The binder covered a loop-rich surface of a bacterial N-acetylmuramoyl-L-alanine amidase, an enzyme that cleaves cell wall peptidoglycan. This surface included a run of glycines, several charged side chains and a patch of aromatic rings. The binder was a miniprotein of 84 residues. All structures and binding outcomes described here were predicted by computation, and none was measured.

Target sequence: MLTILLDNGHGNNTPGKKSPVWPDGRQLLEWEFNRDIVARIAHRLDEAGIACHRLVPEENDIALAERCRRANQLARQGDCLLVSVHANAGGGSGGEVFTYPGAARSLEYARIFGQRWPFAFPHLRFRGCKEANFAILRESICPALLTENLFMDNESDCQILLSTEGRDTIARWHVDSIQQILQQFYSSR

Starting binder sequence: QKKIKVKVKPRPGMSEEEAWNKIRYILQKHLGMSFPDPDHYDKDDPDALNEVLSQNANEIRGDPEKLDKLLKLLREEFDVEVER

Co-folded model of the target and the binder:
Amino acid sequence: MLTILLDNGHGNNTPGKKSPVWPDGRQLLEWEFNRDIVARIAHRLDEAGIACHRLVPEENDIALAERCRRANQLARQGDCLLVSVHANAGGGSGGEVFTYPGAARSLEYARIFGQRWPFAFPHLRFRGCKEANFAILRESICPALLTENLFMDNESDCQILLSTEGRDTIARWHVDSIQQILQQFYSSR
Amino acid sequence: QKKIKVKVKPRPGMSEEEAWNKIRYILQKHLGMSFPDPDHYDKDDPDALNEVLSQNANEIRGDPEKLDKLLKLLREEFDVEVER
């Protein structure tokens, strides 16, 4: 049985991590977005009977080492998949998924997220599955992914991140990908 | 293709975070590449920026026009050292 560990990045005290204030006065705060997406994912996984745990129920930022400690405590008890949820910035657009270099199982799962992207966002770019030496990915003892869900500083992307429909679509992308992972690797006859 | 290393030294008065975010913008906006948020890394790792930058340069080392564009844009903002 695979248990899903959900990590909503940052916290309400993380400096920066926000979009510009748009002409209509709206602004994305990444911590709130990440937390909301994790809540939407958890709700859908519960409806599907899939075990999951929210690693960071606190609103304040929890250090990466502590997030890993929480994840690893659960991963010592059984099979887990860690999914860390973020929004991106820095002049690009679209989505991407990161895994730790050489983590073969994580990469197999990330490729499923890539395969599901066009069904969620047929008109938005999937930037690829990337490898990076991120602390949350490196220190986790289970397969781990980090999703960068569109760009906060891209106005078109950020309209999606601010909308109920956009947030629901991002959550469904995660859940559909997780369900395909379960079907491919954890199904019984 | 030979591996390369690209290292930058921020100009006086530029913080490491400022340097990281400038490089991130260059790669993502002008080169269509990915460059990660520094908040995903250990905050006291002084080599992380140049390691990630070298990884990106190695990804494009077989595309000399793209590599030249990267180096040109970096040299506008930084002192740049290249090892081939």

At the start, Arg24, Tyr25, Gln28 and Lys29 of the binder's first helix lay along the target loop from Asn88 to Gly91. The binder loop that followed ran past the target's Arg127 and Glu96 and on toward its Phe134, Lys17 and Arg138. Each mutant was made from, and compared with, the best design so far, called the reference.

## Mutant 1: Gly32

Changing glycine 32 to aspartate in the binder's loop was predicted to strengthen binding. The glycine had made no lasting contact, whereas Asp32 formed salt bridges with the target's Arg125 and Arg127. Placing a negative charge beside these positive side chains probably explained the gain. This mutant became the reference.

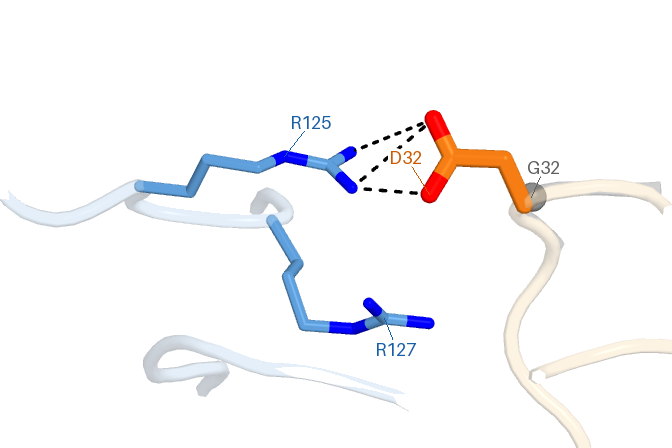
Glycine 32 to aspartate, with the old residue in gray, the new one in orange and the target's Arg125 and Arg127 in blue. Dashes in these pictures mark polar contacts in a single prediction; only those that persist from model to model count as bonds in the text.

## Mutant 2: Tyr41

Relative to the reference, tyrosine 41 to leucine made the modelled interaction weaker. The tyrosine, further along the loop, had rested against the target's Asn133 and Phe134, but leucine reached only Phe134. A broad, flat ring apparently covered this patch better than a smaller, branched side chain, and Tyr41 stayed.

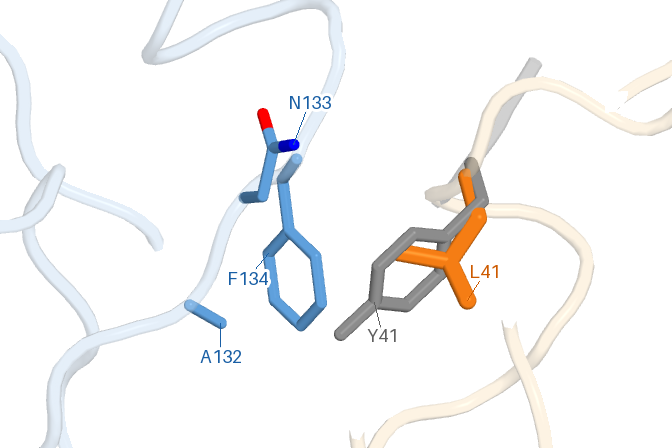
Tyrosine 41 to leucine, beside the target's Ala132, Asn133 and Phe134.

## Mutant 3: Asp32

The aspartate 32 to leucine mutant was predicted to engage the target far less strongly than the reference did, and was dropped. It could not be placed reliably on the target. Leucine resembles aspartate in shape but has no charge, so losing the salt bridges to the target's Arg125 and Arg127 was the likely cause.

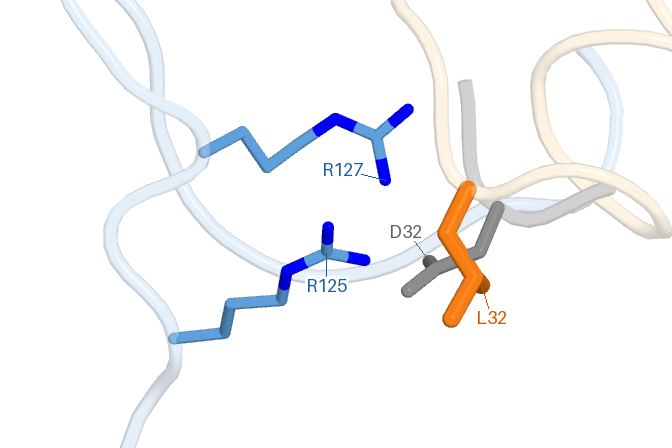
Aspartate 32 to leucine, with the target's Arg125 and Arg127.

## Mutant 4: Ser34

Changing serine 34 to aspartate greatly weakened predicted binding. In the reference, this loop serine formed a hydrogen bond with the target's Glu96. The mutant had no dependable bound structure, but a carboxylate here would presumably have replaced that bond with repulsion between two acids. Ser34 was kept.

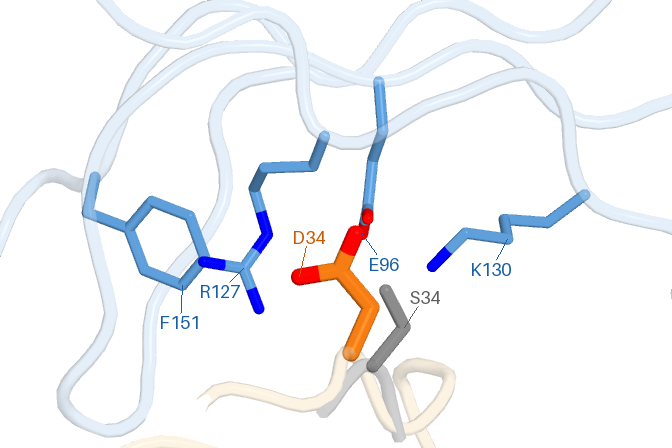
Serine 34 to aspartate, laid onto the reference's pose, with the target's Glu96, Arg127, Lys130 and Phe151.

## Mutant 5: Tyr25

Tyrosine 25 to glutamine, in the first helix, made the computed interaction far weaker than the reference's. Tyr25 had lain against the target's Gly90 and Gly91, and without it the binder's position became uncertain. Glycines leave the backbone exposed, which may have suited a flat ring better than a flexible amide. The tyrosine remained.

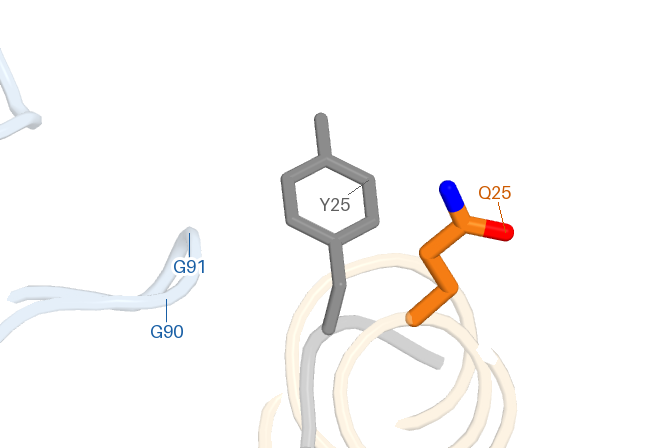
Tyrosine 25 to glutamine, next to the target's Gly90 and Gly91.

## Mutant 6: Lys29

With lysine 29 changed to asparagine, the binder was expected to hold the target much less strongly. Lys29 had touched the target's Gly91, and no clear binding mode emerged for the mutant. Asparagine is shorter and less favorable in helices, so it may have lost that contact or unsettled the first helix. The reference stood.

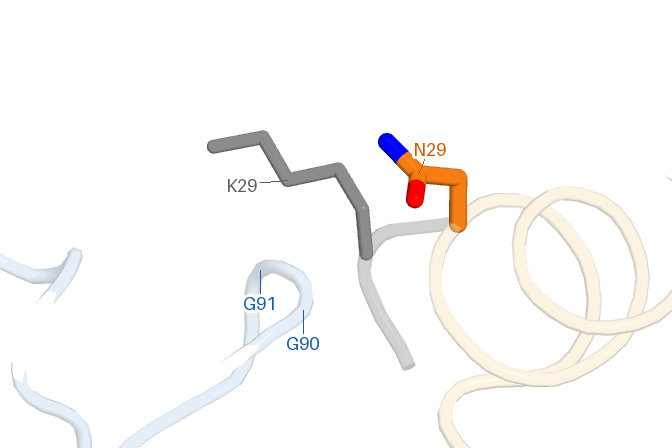
Lysine 29 to asparagine, near the target's Gly90 and Gly91.

## Mutant 7: Ser34

Serine 34 to alanine was predicted to weaken binding sharply, and was set aside. The arrangement of the complex was left in doubt. Alanine removed only the hydroxyl that had bonded to the target's Glu96, adding neither charge nor bulk, which suggested that the hydroxyl itself mattered.

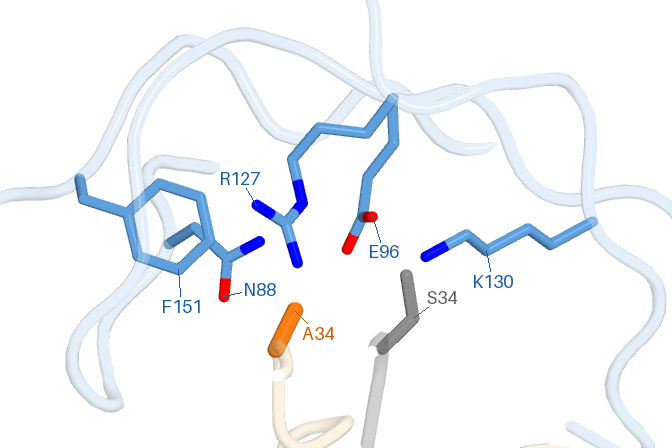
Serine 34 to alanine, among the target's Asn88, Glu96, Arg127, Lys130 and Phe151.

## Mutant 8: Met33

Compared with the reference, methionine 33 to leucine made the modelled interaction far weaker, with no trustworthy placement of the binder. This loop residue had bonded to the target's Arg127 through its backbone, which leucine also provides, so the contacts did not explain the loss. Met33 was retained.

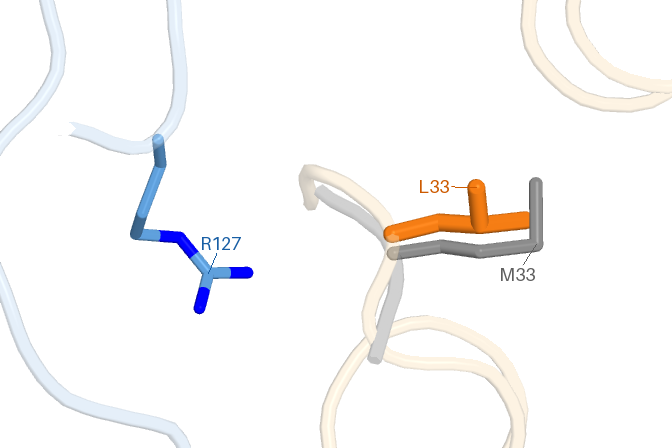
Methionine 33 to leucine, beside the target's Arg127.

## Mutant 9: Lys29

The lysine 29 to tyrosine mutant engaged the target far less strongly in the prediction, and was discarded. Its complex was too uncertain to show whether the contact with the target's Gly91 survived. Since a small amide and a large ring both fared badly, lysine's flexible length, charge or preference for helices may have counted.

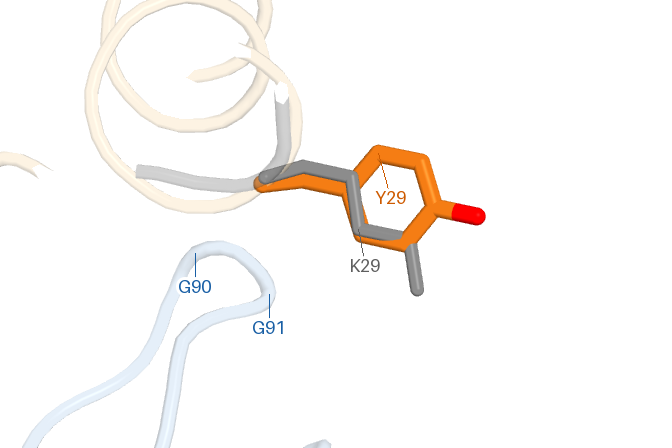
Lysine 29 to tyrosine, with the target's Gly90 and Gly91.

## Mutant 10: Met33

Changing methionine 33 to alanine severely weakened computed binding, so the reference stayed as it was. No convincing complex formed, although alanine could in principle have kept the backbone bond to the target's Arg127. Together with the leucine result, this hinted that methionine's long, unbranched side chain helped shape the binder's loop.

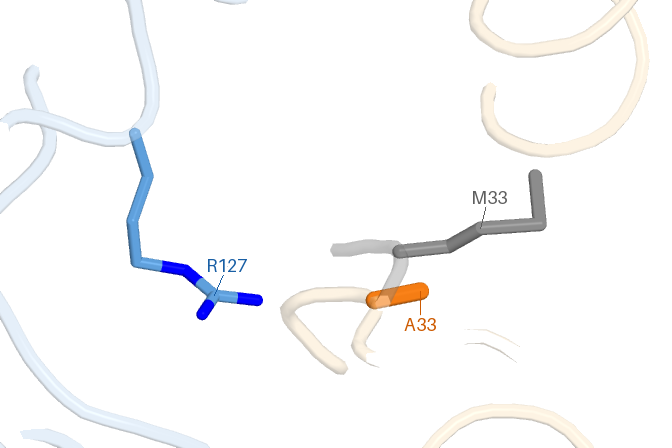
Methionine 33 to alanine, near the target's Arg127.

## Mutant 11: Gln28

Relative to the reference, glutamine 28 to tyrosine made the predicted interaction stronger. From the first helix, glutamine had formed hydrogen bonds to the backbone of the target's Ala89 and Gly90 and touched its Phe151. Tyrosine bonded instead to the target's Asn88 and Glu96, while fitting against Gly90, Glu96, Arg127 and Phe151. A large ring with a polar tip probably filled this space more completely while still supplying hydrogen bonds. Tyr28 joined Asp32 in the new reference.

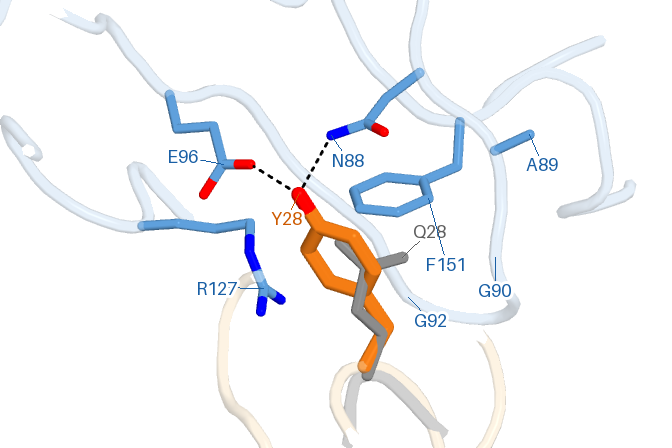
Glutamine 28 to tyrosine, among the target's Asn88, Ala89, Gly90, Glu96, Arg127 and Phe151.

## Mutant 12: Asp39

The aspartate 39 to methionine mutant was modelled as binding about as strongly as the reference. Both loop residues lay against the target's His10 and Lys17. Methionine gave up the salt bridge to Lys17 but also reached the target's Thr14, so extra packing may have offset the lost charge pairing. The substitution was not carried forward.

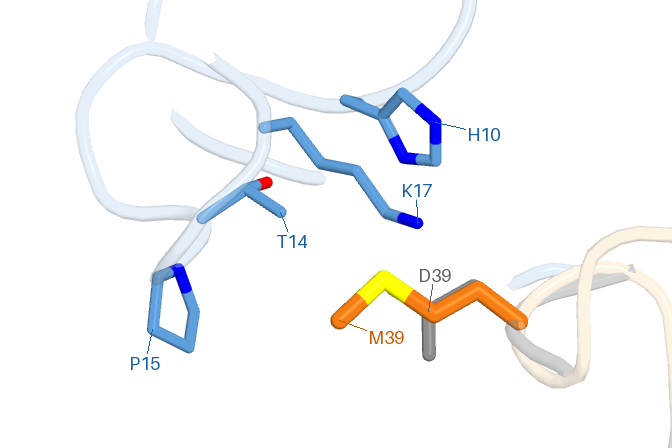
Aspartate 39 to methionine, with the target's His10, Thr14, Pro15 and Lys17.

## Mutant 13: Arg24

Arginine 24 to tryptophan was predicted to weaken binding greatly, leaving the binder without a well-defined position. On the first helix, Arg24 had formed hydrogen bonds to the target's Asn88 and the backbone of Ala89, and had also leaned on that alanine. A rigid indole with a single donor probably could not reproduce this arrangement. Arg24 stayed.

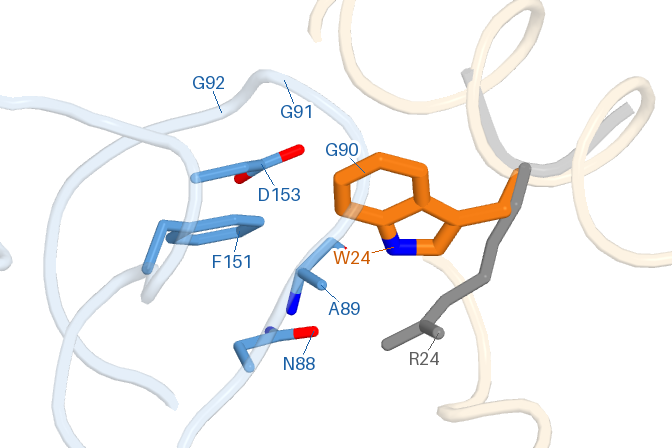
Arginine 24 to tryptophan, laid onto the reference's pose, with the target's Asn88 through Gly92, Phe151 and Asp153.

## Mutant 14: Leu27

Leucine 27 to alanine made the computed interaction far stronger than the reference's. Neither residue touched the target consistently, so the contacts offered no explanation. One possibility was that a smaller side chain on the first helix let the helix and loop settle into a better fit. Ala27 was carried forward with Tyr28 and Asp32.

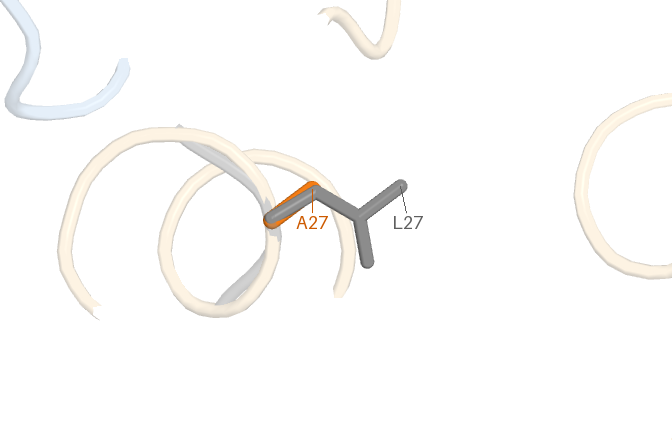
Leucine 27 to alanine, with no target residue close enough to be drawn.

## Mutant 15: Pro36

The proline 36 to valine mutant was expected to engage the target far less strongly than the reference did. Proline had sat against the target's Phe98 and Phe134, whereas valine met only Phe134. Proline pairs well with aromatic faces and also restrains the backbone, so both packing and loop rigidity may have suffered. Pro36 was kept.

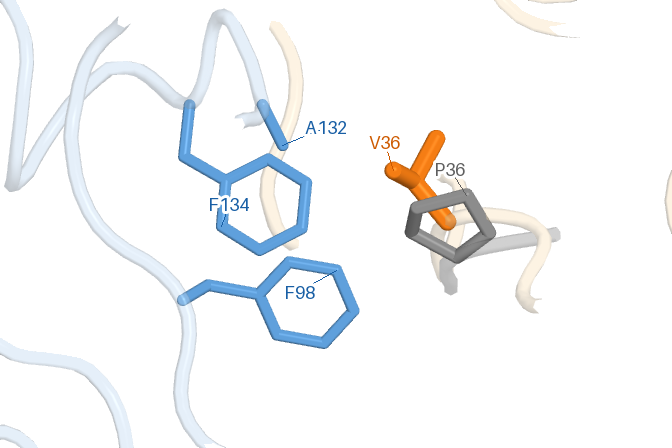
Proline 36 to valine, beside the target's Phe98, Ala132 and Phe134.

## Mutant 16: Ser15

Changing serine 15 to threonine left predicted binding essentially unchanged. This position, in a loop before the first helix, had no persistent contact with the target in either form. A conservative exchange off the interface plausibly had little to alter, and the reference kept its serine.

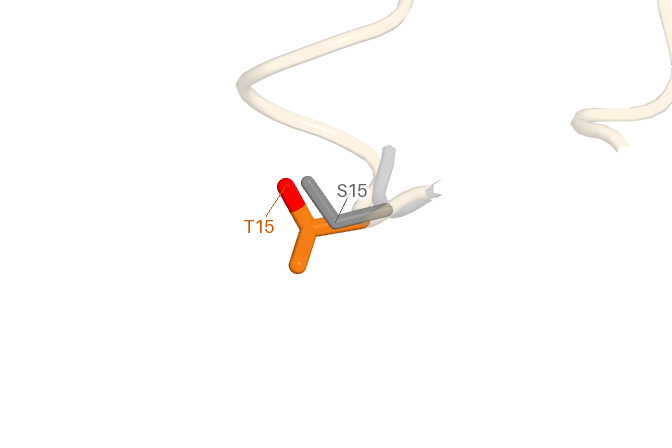
Serine 15 to threonine, with no target residue near enough to appear.

## Mutant 17: Asp32

Relative to the reference, aspartate 32 to glycine made the modelled interaction far weaker, and Asp32 stayed. Glycine could not form the salt bridges to the target's Arg125 and Arg127, and no reliable complex emerged. Although the starting design had carried glycine here, Ala27 and Tyr28 evidently did not make the aspartate dispensable.

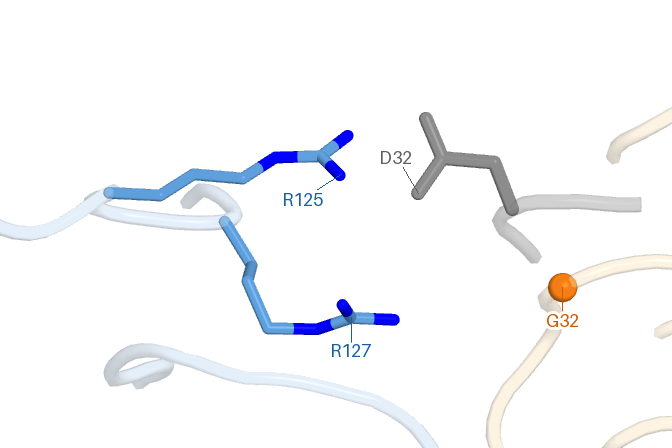
Aspartate 32 to glycine, with the target's Arg125 and Arg127.

## The resulting design

The best design was mutant 14, which combined leucine 27 to alanine, glutamine 28 to tyrosine and glycine 32 to aspartate. It was predicted to bind far better than the starting design, and its interface was modelled with confidence.

Final binder sequence: QKKIKVKVKPRPGMSEEEAWNKIRYIAYKHLDMSFPDPDHYDKDDPDALNEVLSQNANEIRGDPEKLDKLLKLLREEFDVEVER

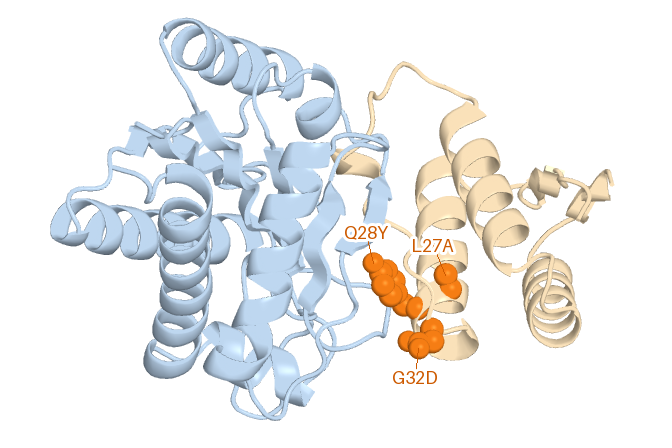
The whole final complex, with the target in pale blue, the binder in pale orange and the side chains that differ from the start as orange spheres.

On the binder's first helix, the predictions favored Arg24 as a hydrogen bond donor to the target's Asn88 and Ala89, with the ring of Tyr25 and the long side chain of Lys29 against the target's glycines. Position 28 did better with an aromatic ring whose hydroxyl could reach the target's Asn88 and Glu96. Position 27 did much better with a small alanine, despite making no steady contact.

In the binder's loop, they favored an acid at 32 facing the target's Arg125 and Arg127, methionine at 33, and a small hydroxyl at 34 for the target's Glu96 and Lys130. Proline at 36 and an aromatic ring at 41 suited the patch around the target's Phe134, while position 39 accepted either aspartate or methionine. The binder's Asp37, His40 and Asp42 paired with the target's Lys17, Glu148 and Arg138, respectively, but were never varied, so their importance remained untested.

The substitutions to avoid, by these predictions, were those that removed the charge at 32 or the hydroxyl at 34, took away the rings at 25, 36 or 41, or exchanged the long, flexible side chains at 24, 29 and 33 for shorter or stiffer ones.